# Reading a minibinder's interface with Valyl-tRNA synthetase modifier

The target is Valyl-tRNA synthetase modifier: MQKIALVLSLLLISGANASGDNMEESLKIAKSFCSTNAECIDILSLQLDGAYEDGVRASKSKSEWNVLINRKTKQLNNLCDKAPNTEICFDYRNRLLEQYMRGLTN

The starting binder, our first baseline: MNKFELVKVPVDNEKGRISITIKIMPGYLDTIEEIIYEKFGKPLEIEYEDDKTAILYFYKEDEDEEIDNSDDFSEEEKELISTFLNEDGSILQ

Backbone model:
């Protein structure tokens, strides 16, 4: 309860509807990890949509995508440090990077 | 609309390289290298697993002028995510 009640999200974009077409995809992905846990779905879907928006912003840079993707990968390197089973967490990290890439290509 | 899709997360490589796996959308195989060079940059190597999948290899740069080394997630957020994705289901019920 406290994990969600604080801000619902620590992402820059507080609205779940910031990007309607990508948020629907983000919810679908979140449900595949969270099953019916509404708290998990809310948090992960906002993080996934945030990664998409990060990609959109990065697409305005002059940097080549290999640099941008490497930077994002390094930013996510420690995401799974506390996971007792890393396989599922690595799958989630992959989905975050996929969302980032979708933002880059938009 | 996309000419390709990311298939796999770039992984840390043994030889100071990163690898990016893309899925080539139908009809773009003949033009995919031009698209790669224009958007991703010039790879060290392009490895085709088949006519739909390519692995692009790039050098890992030691330093990047525009890289912000701040993590996207706090330590508390990382712990929450790992708890939600726990195989034992402690968070999911």
């Amino acid at each position: 309860m406290q994990k969600i009640a604080l801000v619902l999200s620590l992402l820059l974009i507080s609205g779940a509807n910031a990007s309607g077409d990508n948020m629907e995809e983000s919810l679908k992905i979140a449900k595949s990890f969270c099953s019916t846990n509404a708290e998990c779905i809310d948090i992960l879907s906002l993080q996934l949509d945030g990664a998409y928006e990060d990609g959109v912003r990065a697409s305005k840079s002059k940097s080549e995508w290999n640099v941008l993707i490497n930077r994002k990968t390094k930013q996510l390197n420690n995401l799974c440090d506390k996971a007792p089973n890393t396989e599922i967490c690595f799958d989630y990290r992959n989905r975050l990077l996929e969302q980032y890439m979708r933002g880059l290509t938009n | 609309m996309n000419k390709f899709e990311l298939v796999k997360v770039p992984v840390d490589n043994e030889k100071g390289r990163i690898s990016i796996t893309i899925k080539i959308m139908p009809g773009y195989l003949d033009t995919i290298e031009e698209i790669i060079y224009e958007k991703f940059g010039k790879p060290l190597e392009i490895e085709y697993e088949d006519d739909k999948t390519a692995i692009l290899y790039f050098y890992k740069e030691d330093e990047d002028e525009e890289i912000d080394n701040s993590d996207d997630f706090s330590e508390e957020e990382k712990e929450l995510i790992s708890t939600f994705l726990n195989e034992d289901g402690s968070i999911l019920q």

All structures and outcomes here are computed predictions, plausible but unverified by measurement.

## The second helix, the sheet and their neighbours

Problem: Does the binder's Glu77 to Asp mutant lose affinity for the target?

Solution: No, predicted affinity is preserved. Glu77, in the second helix, has no lasting partner, and the shorter Asp only grazes target Gln47. The baseline stays.

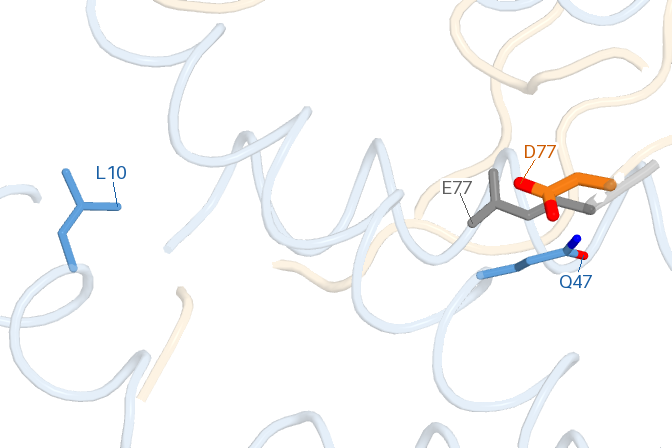
Glu77 to Asp, with the old side chain gray, the new one orange, and target Leu10 and Gln47 blue. Dashes in these pictures mark polar contacts in a single prediction; the text follows the consensus of the predictions, so the two can differ.

Problem: How would Ile18 to Leu change the interaction?

Solution: It is predicted to weaken it. Ile18, on the second strand, rests against target Asn70, while the mutant cannot be placed reliably. Ile branches next to the backbone, which may suit this strand better.

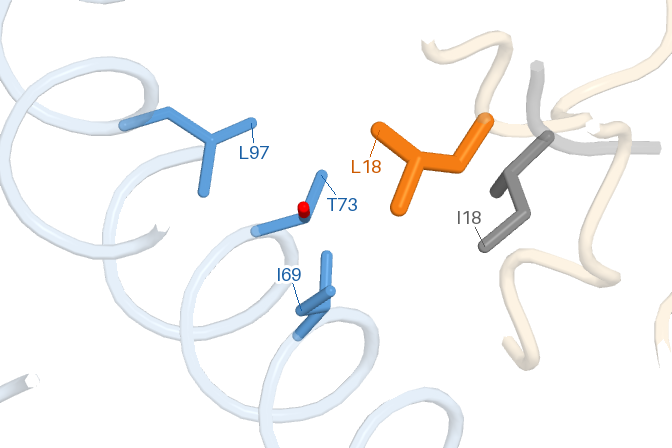
Ile18 to Leu near target Ile69, Thr73 and Leu97, with the old binder overlaid on the new pose.

Problem: Does Phe40 to Arg, with Asp64 to Asn, give better affinity than the baseline has?

Solution: No, poorer predicted affinity. Phe40, in the first helix, lies against target Trp65 and Ile69 and hydrogen-bonds through its backbone to target Asn66. The binder's loop residue Asp64 has no stable contact. Losing the ring is the likelier cause, but the mutations come together and the new pose is uncertain.

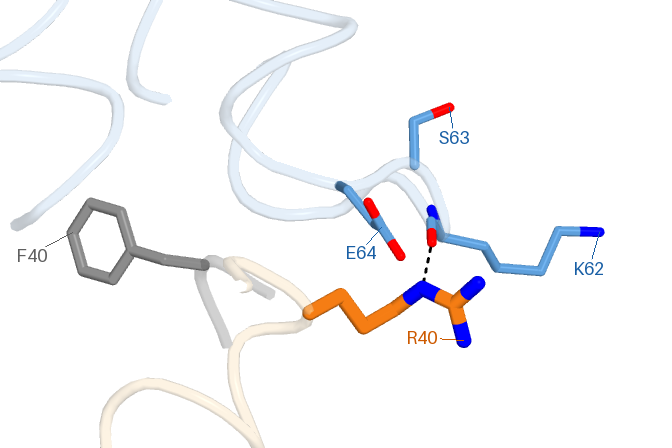
Phe40 to Arg near target Lys62, Ser63 and Glu64, with the old binder overlaid on the new pose.

## The long loop and the fourth strand

Problem: What happens to binding if we go with Glu66 to Asp?

Solution: Predicted binding is roughly unchanged. This loop Glu only brushes target Arg71, so Asp probably gives up little by losing touch.

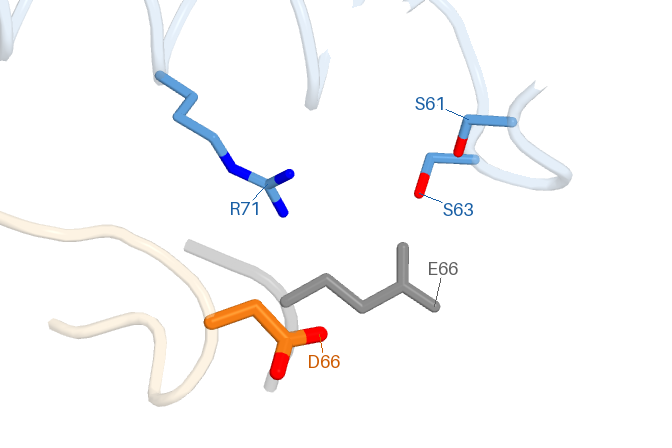
Glu66 to Asp beside target Ser61, Ser63 and Arg71.

Problem: Would Asp72 to Ser help or hurt?

Solution: Neither, the model suggests. This loop Asp forms a salt bridge with target Lys72 but sits near the like charge of target Asp54. Ser instead leans on target Gln75, the pose shifts, and the backbone of binder Asp62 hydrogen-bonds to target Lys74. Removing attraction and repulsion together may even out.

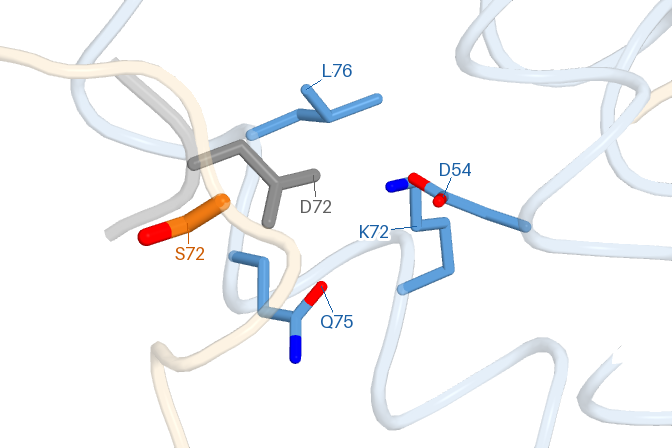
Asp72 to Ser among target Asp54, Lys72, Gln75 and Leu76.

Problem: Does the Phe58 to Glu mutant lose affinity?

Solution: Yes, the predicted loss is large. Phe58, on the fourth strand, covers target Asn66, and with Glu no dependable pose emerges. A flexible acid is presumably a poor substitute for a broad ring. The starting binder remains our baseline.

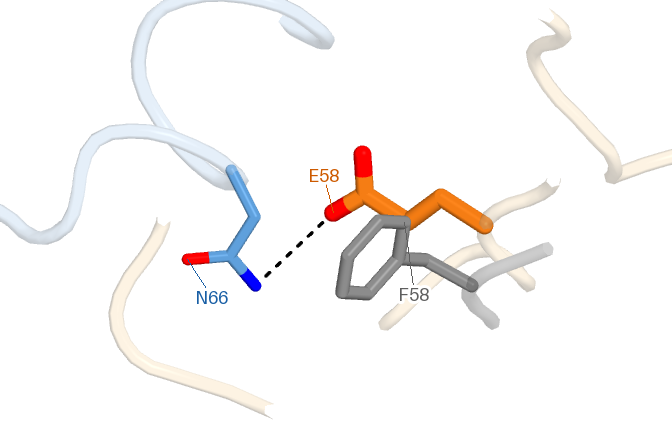
Phe58 to Glu beside target Asn66.

## The first strand and the helices

Problem: How would Pro10 to Arg, with Ile91 to Pro, change the interaction?

Solution: The pair is predicted to strengthen it and becomes the baseline. On the first strand, Pro10 has no steady partner and Arg just reaches target Asn94. In the tail, Pro91 gives up Ile's faint contact with target Asn37.

The pose shifts: binder Leu6 meets target Arg102, binder Val9 gains packing and a backbone hydrogen bond with target Glu98, and binder Ile20 leaves target Ile69. Removing proline may let the strand settle, though neither mutation can be credited alone.

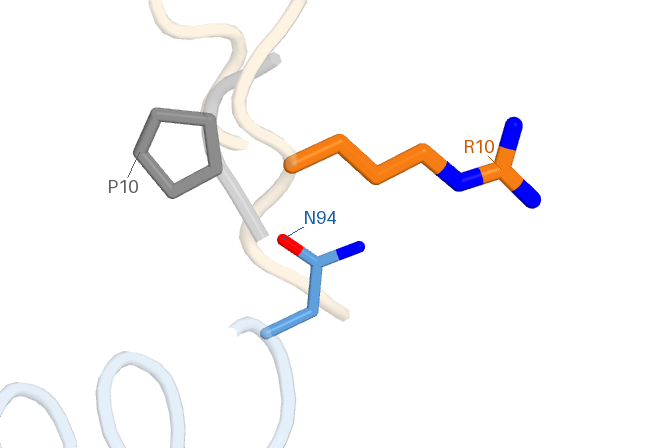
Pro10 to Arg near target Asn94, with the old binder overlaid on the new pose.

Problem: Does Phe40 to Asn, with Glu79 to Gln, give better affinity than this baseline has?

Solution: No, computed affinity is poorer. Phe40 now nestles against target Trp65 and Met101. Asn loses that packing, although it hydrogen-bonds to the backbone of target Asn66. In the second helix, Gln79 loosens Glu's contact with target Lys82. Either loss could matter.

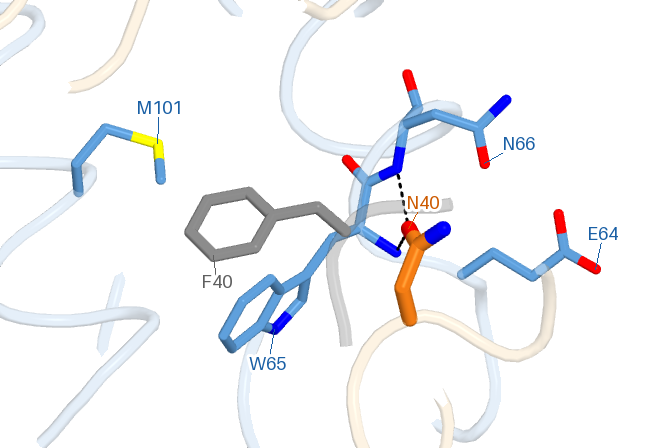
Phe40 to Asn among target Glu64, Trp65, Asn66 and Met101.

Problem: What happens to binding with Val7 to Leu?

Solution: Predicted binding improves, and Leu7 is carried forward. On the first strand, Val skims target Arg102 and Leu skims target Glu98. Binder Leu6 loses target Arg102, and binder Val11 loses its backbone hydrogen bond to target Asn94. These contacts do not explain the gain.

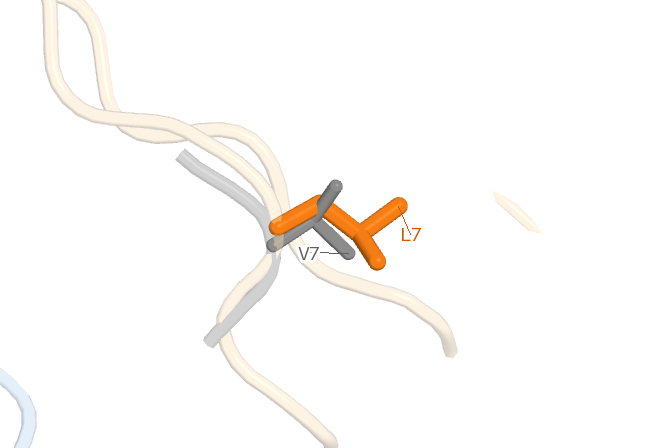
Val7 to Leu, with no target residue near enough to draw.

Problem: Would Leu6 to Val help or hurt?

Solution: It is predicted to help, and joins the baseline. Leu touches target Glu98 and Met101, while Val keeps only Met101. Binder Val11, Glu63 and Lys78 gain packing against target Arg93, Asn77 and Leu79 respectively, as binder Ile81 leaves Leu79. A smaller residue that favors strands may seat the whole binder better.

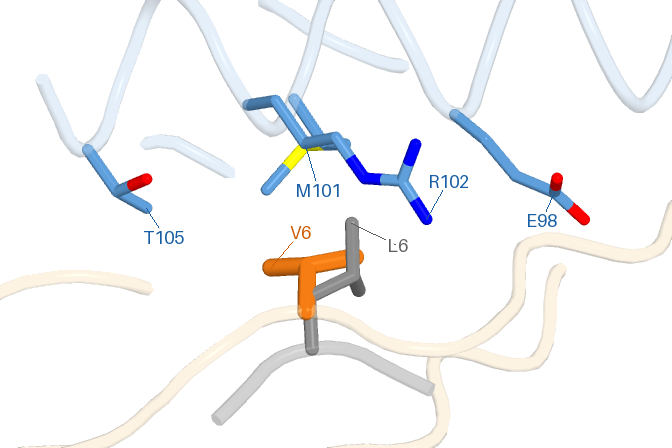
Leu6 to Val among target Glu98, Met101, Arg102 and Thr105.

## Around target Asn66 and Gln75

Problem: Does the mutant combining Phe58 to Ala and Glu79 to Gly lose affinity?

Solution: Yes, predicted affinity falls sharply. Ala hardly reaches target Asn66, where the ring rests, and Gly forfeits Glu79's packing and salt bridge with target Lys82. Binder Arg10 also loses its salt bridge to target Glu98. Gly may loosen the helix too, but the mutations' shares cannot be separated.

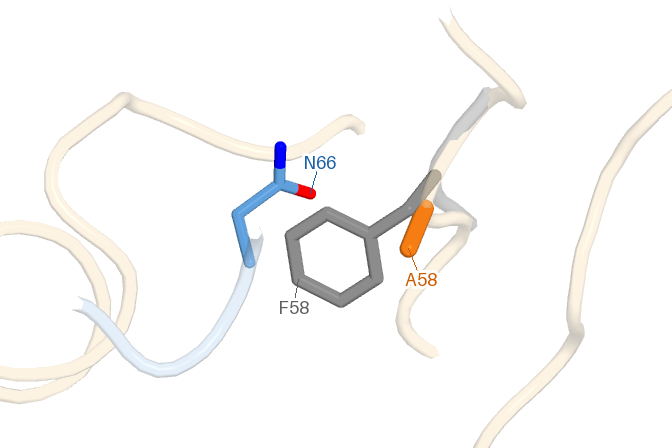
Phe58 to Ala beside target Asn66.

Problem: How would Phe40 to Ile change the interaction?

Solution: It would greatly weaken it in the model. Ile keeps target Trp65 and the backbone-to-backbone bond with target Asn66, but loses further hydrogen bonding to Asn66 and the packing against target Met101. Being hydrophobic seems insufficient without the ring's reach and shape.

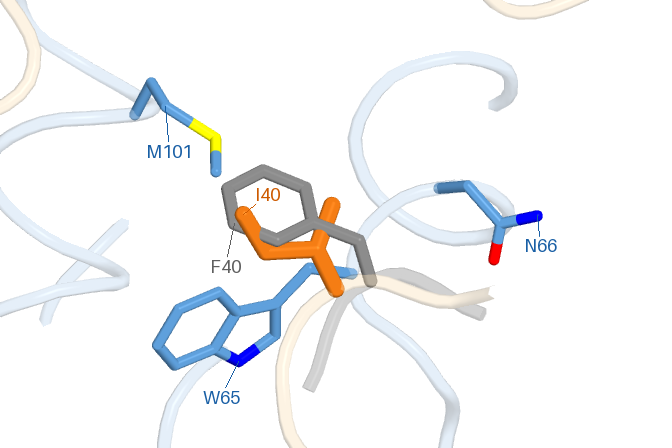
Phe40 to Ile among target Trp65, Asn66 and Met101.

Problem: Does Ser70 to Gly give better affinity than the baseline has?

Solution: No, about equal predicted affinity. This loop Ser rests on target Gln75, which Gly scarcely meets, so the contact appears to contribute little.

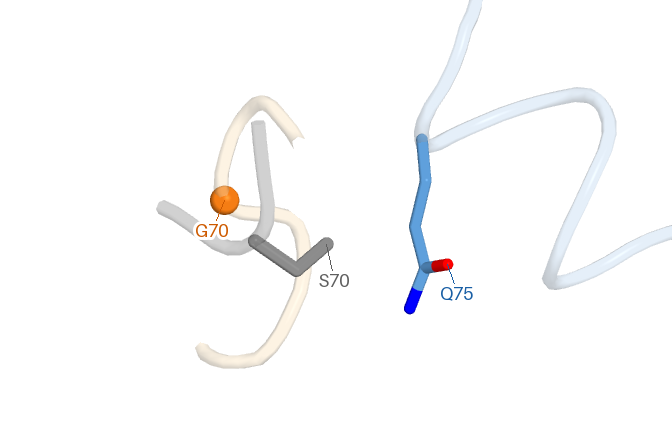
Ser70 to Gly beside target Gln75.

Problem: What happens to binding if we choose Phe40 to Gln?

Solution: Predicted binding gets much weaker. Gln packs against target Asn66 and hydrogen-bonds to its backbone, but abandons target Trp65 and Met101. Binder Glu61 also trades target Asn70 for Asn66. A polar amide apparently cannot replace the ring on this nonpolar patch.

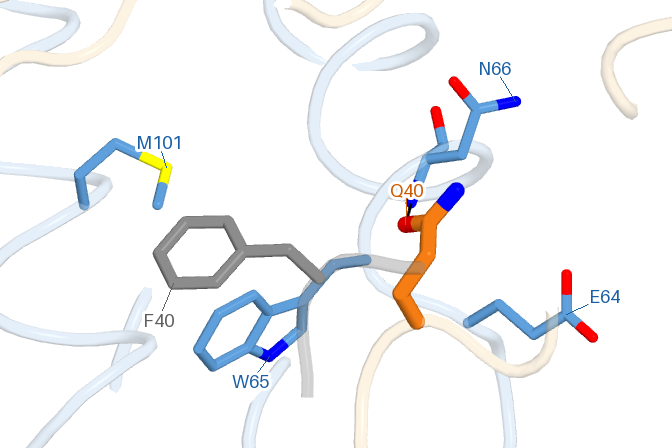
Phe40 to Gln among target Glu64, Trp65, Asn66 and Met101.

Problem: Would Ser70 to Asn help or hurt?

Solution: Neither, by prediction. Asn touches target Gln75 more lightly than Ser does. Binder Ser82 gains a hydrogen bond to the backbone of target Ala83, perhaps offsetting the bond lost between binder Glu63 and target Asn77.

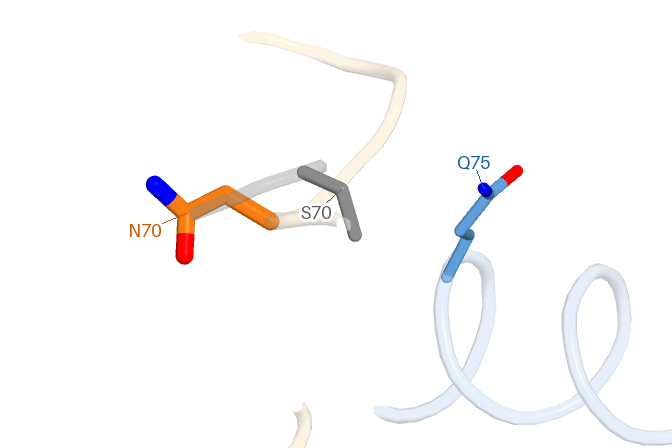
Ser70 to Asn beside target Gln75.

## From the second helix back to the sheet

Problem: Does the Ile81 to Trp mutant lose affinity?

Solution: No, modelled affinity holds, and the baseline stays. From the second helix, Ile contacts target Gln47 and Tyr92. Trp keeps Tyr92 and reaches target Ala83 and Cys89, but binder Leu85 loses target Phe33. The extra bulk seems merely to redistribute packing.

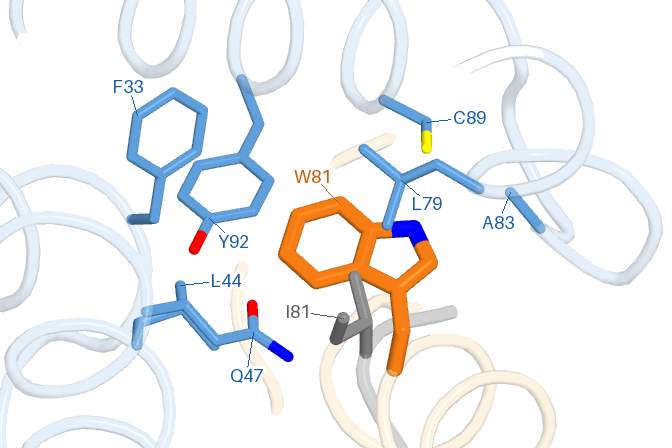
Ile81 to Trp among target Phe33, Gln47, Ala83, Cys89 and Tyr92.

Problem: How would Ser70 to Tyr change the interaction?

Solution: No real change is expected. Despite its size, Tyr only grazes target Gln75, where Ser sits closely. As with Gly and Asn, the position looks tolerant.

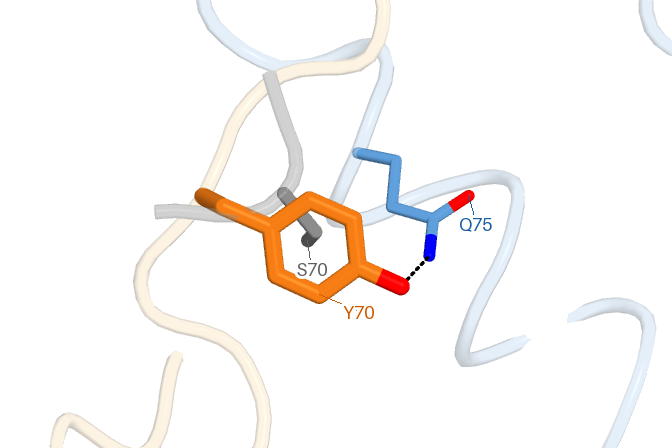
Ser70 to Tyr beside target Gln75.

Problem: Does Val11 to Asn give better affinity than the baseline has?

Solution: No, far poorer predicted affinity. On the first strand, Val's packing against target Arg93 gives way to a backbone hydrogen bond to target Asn94. Binder Glu63 and Phe73 also lose target Asn77 and Leu96 respectively. Val's nonpolar surface and strand preference may help keep the wider interface aligned.

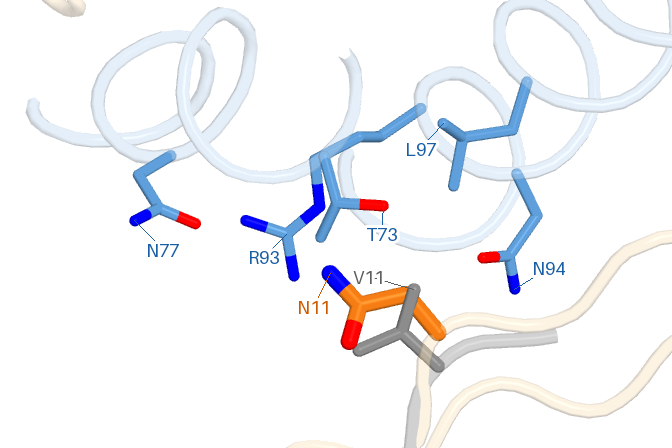
Val11 to Asn among target Thr73, Asn77, Arg93, Asn94 and Leu97.

## The whole interface

The best design carries Leu6 to Val, Val7 to Leu, Pro10 to Arg and Ile91 to Pro. Its interface is confidently modelled, and it is predicted to bind far better than the start.

Its sequence: MNKFEVLKVRVDNEKGRISITIKIMPGYLDTIEEIIYEKFGKPLEIEYEDDKTAILYFYKEDEDEEIDNSDDFSEEEKELISTFLNEDGSPLQ

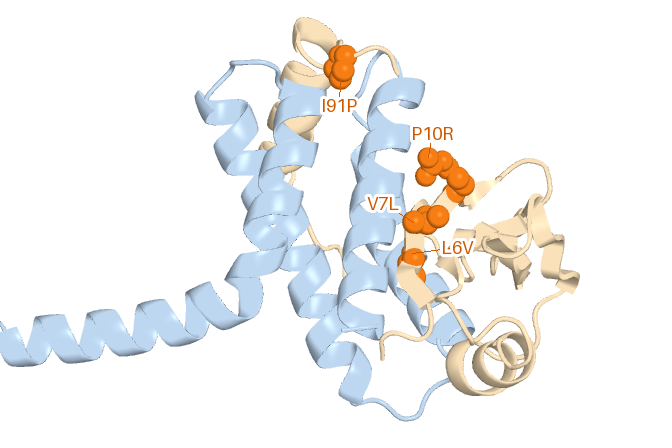
The final complex, with the target pale blue, the binder pale orange and side chains that differ from the start as orange spheres.

So what does this target want? The predictions favor Phe at binder position 40, against target Trp65 and Met101, and at 58, against target Asn66. They favor compact, branched residues on the binder's strands: Val6 on target Met101, Val11 on target Arg93, and Ile18 on target Asn70 and Thr73. Binder Leu7 is preferred for unclear reasons, and Arg10, which pairs with target Glu98, is supported only together with Pro91.

Binder Phe73, Ile81, Phe84 and Leu85 cover a largely nonpolar target surface that includes Phe33, Ile43, Leu79 and Tyr92, though only Ile81 is varied here. Extra bulk there brings no predicted gain, nor do the mutations tried at binder positions 66, 70, 72 and 77. Above all, the predictions favor avoiding polar or smaller replacements for the rings at 40 and 58, and a polar side chain such as Asn at 11.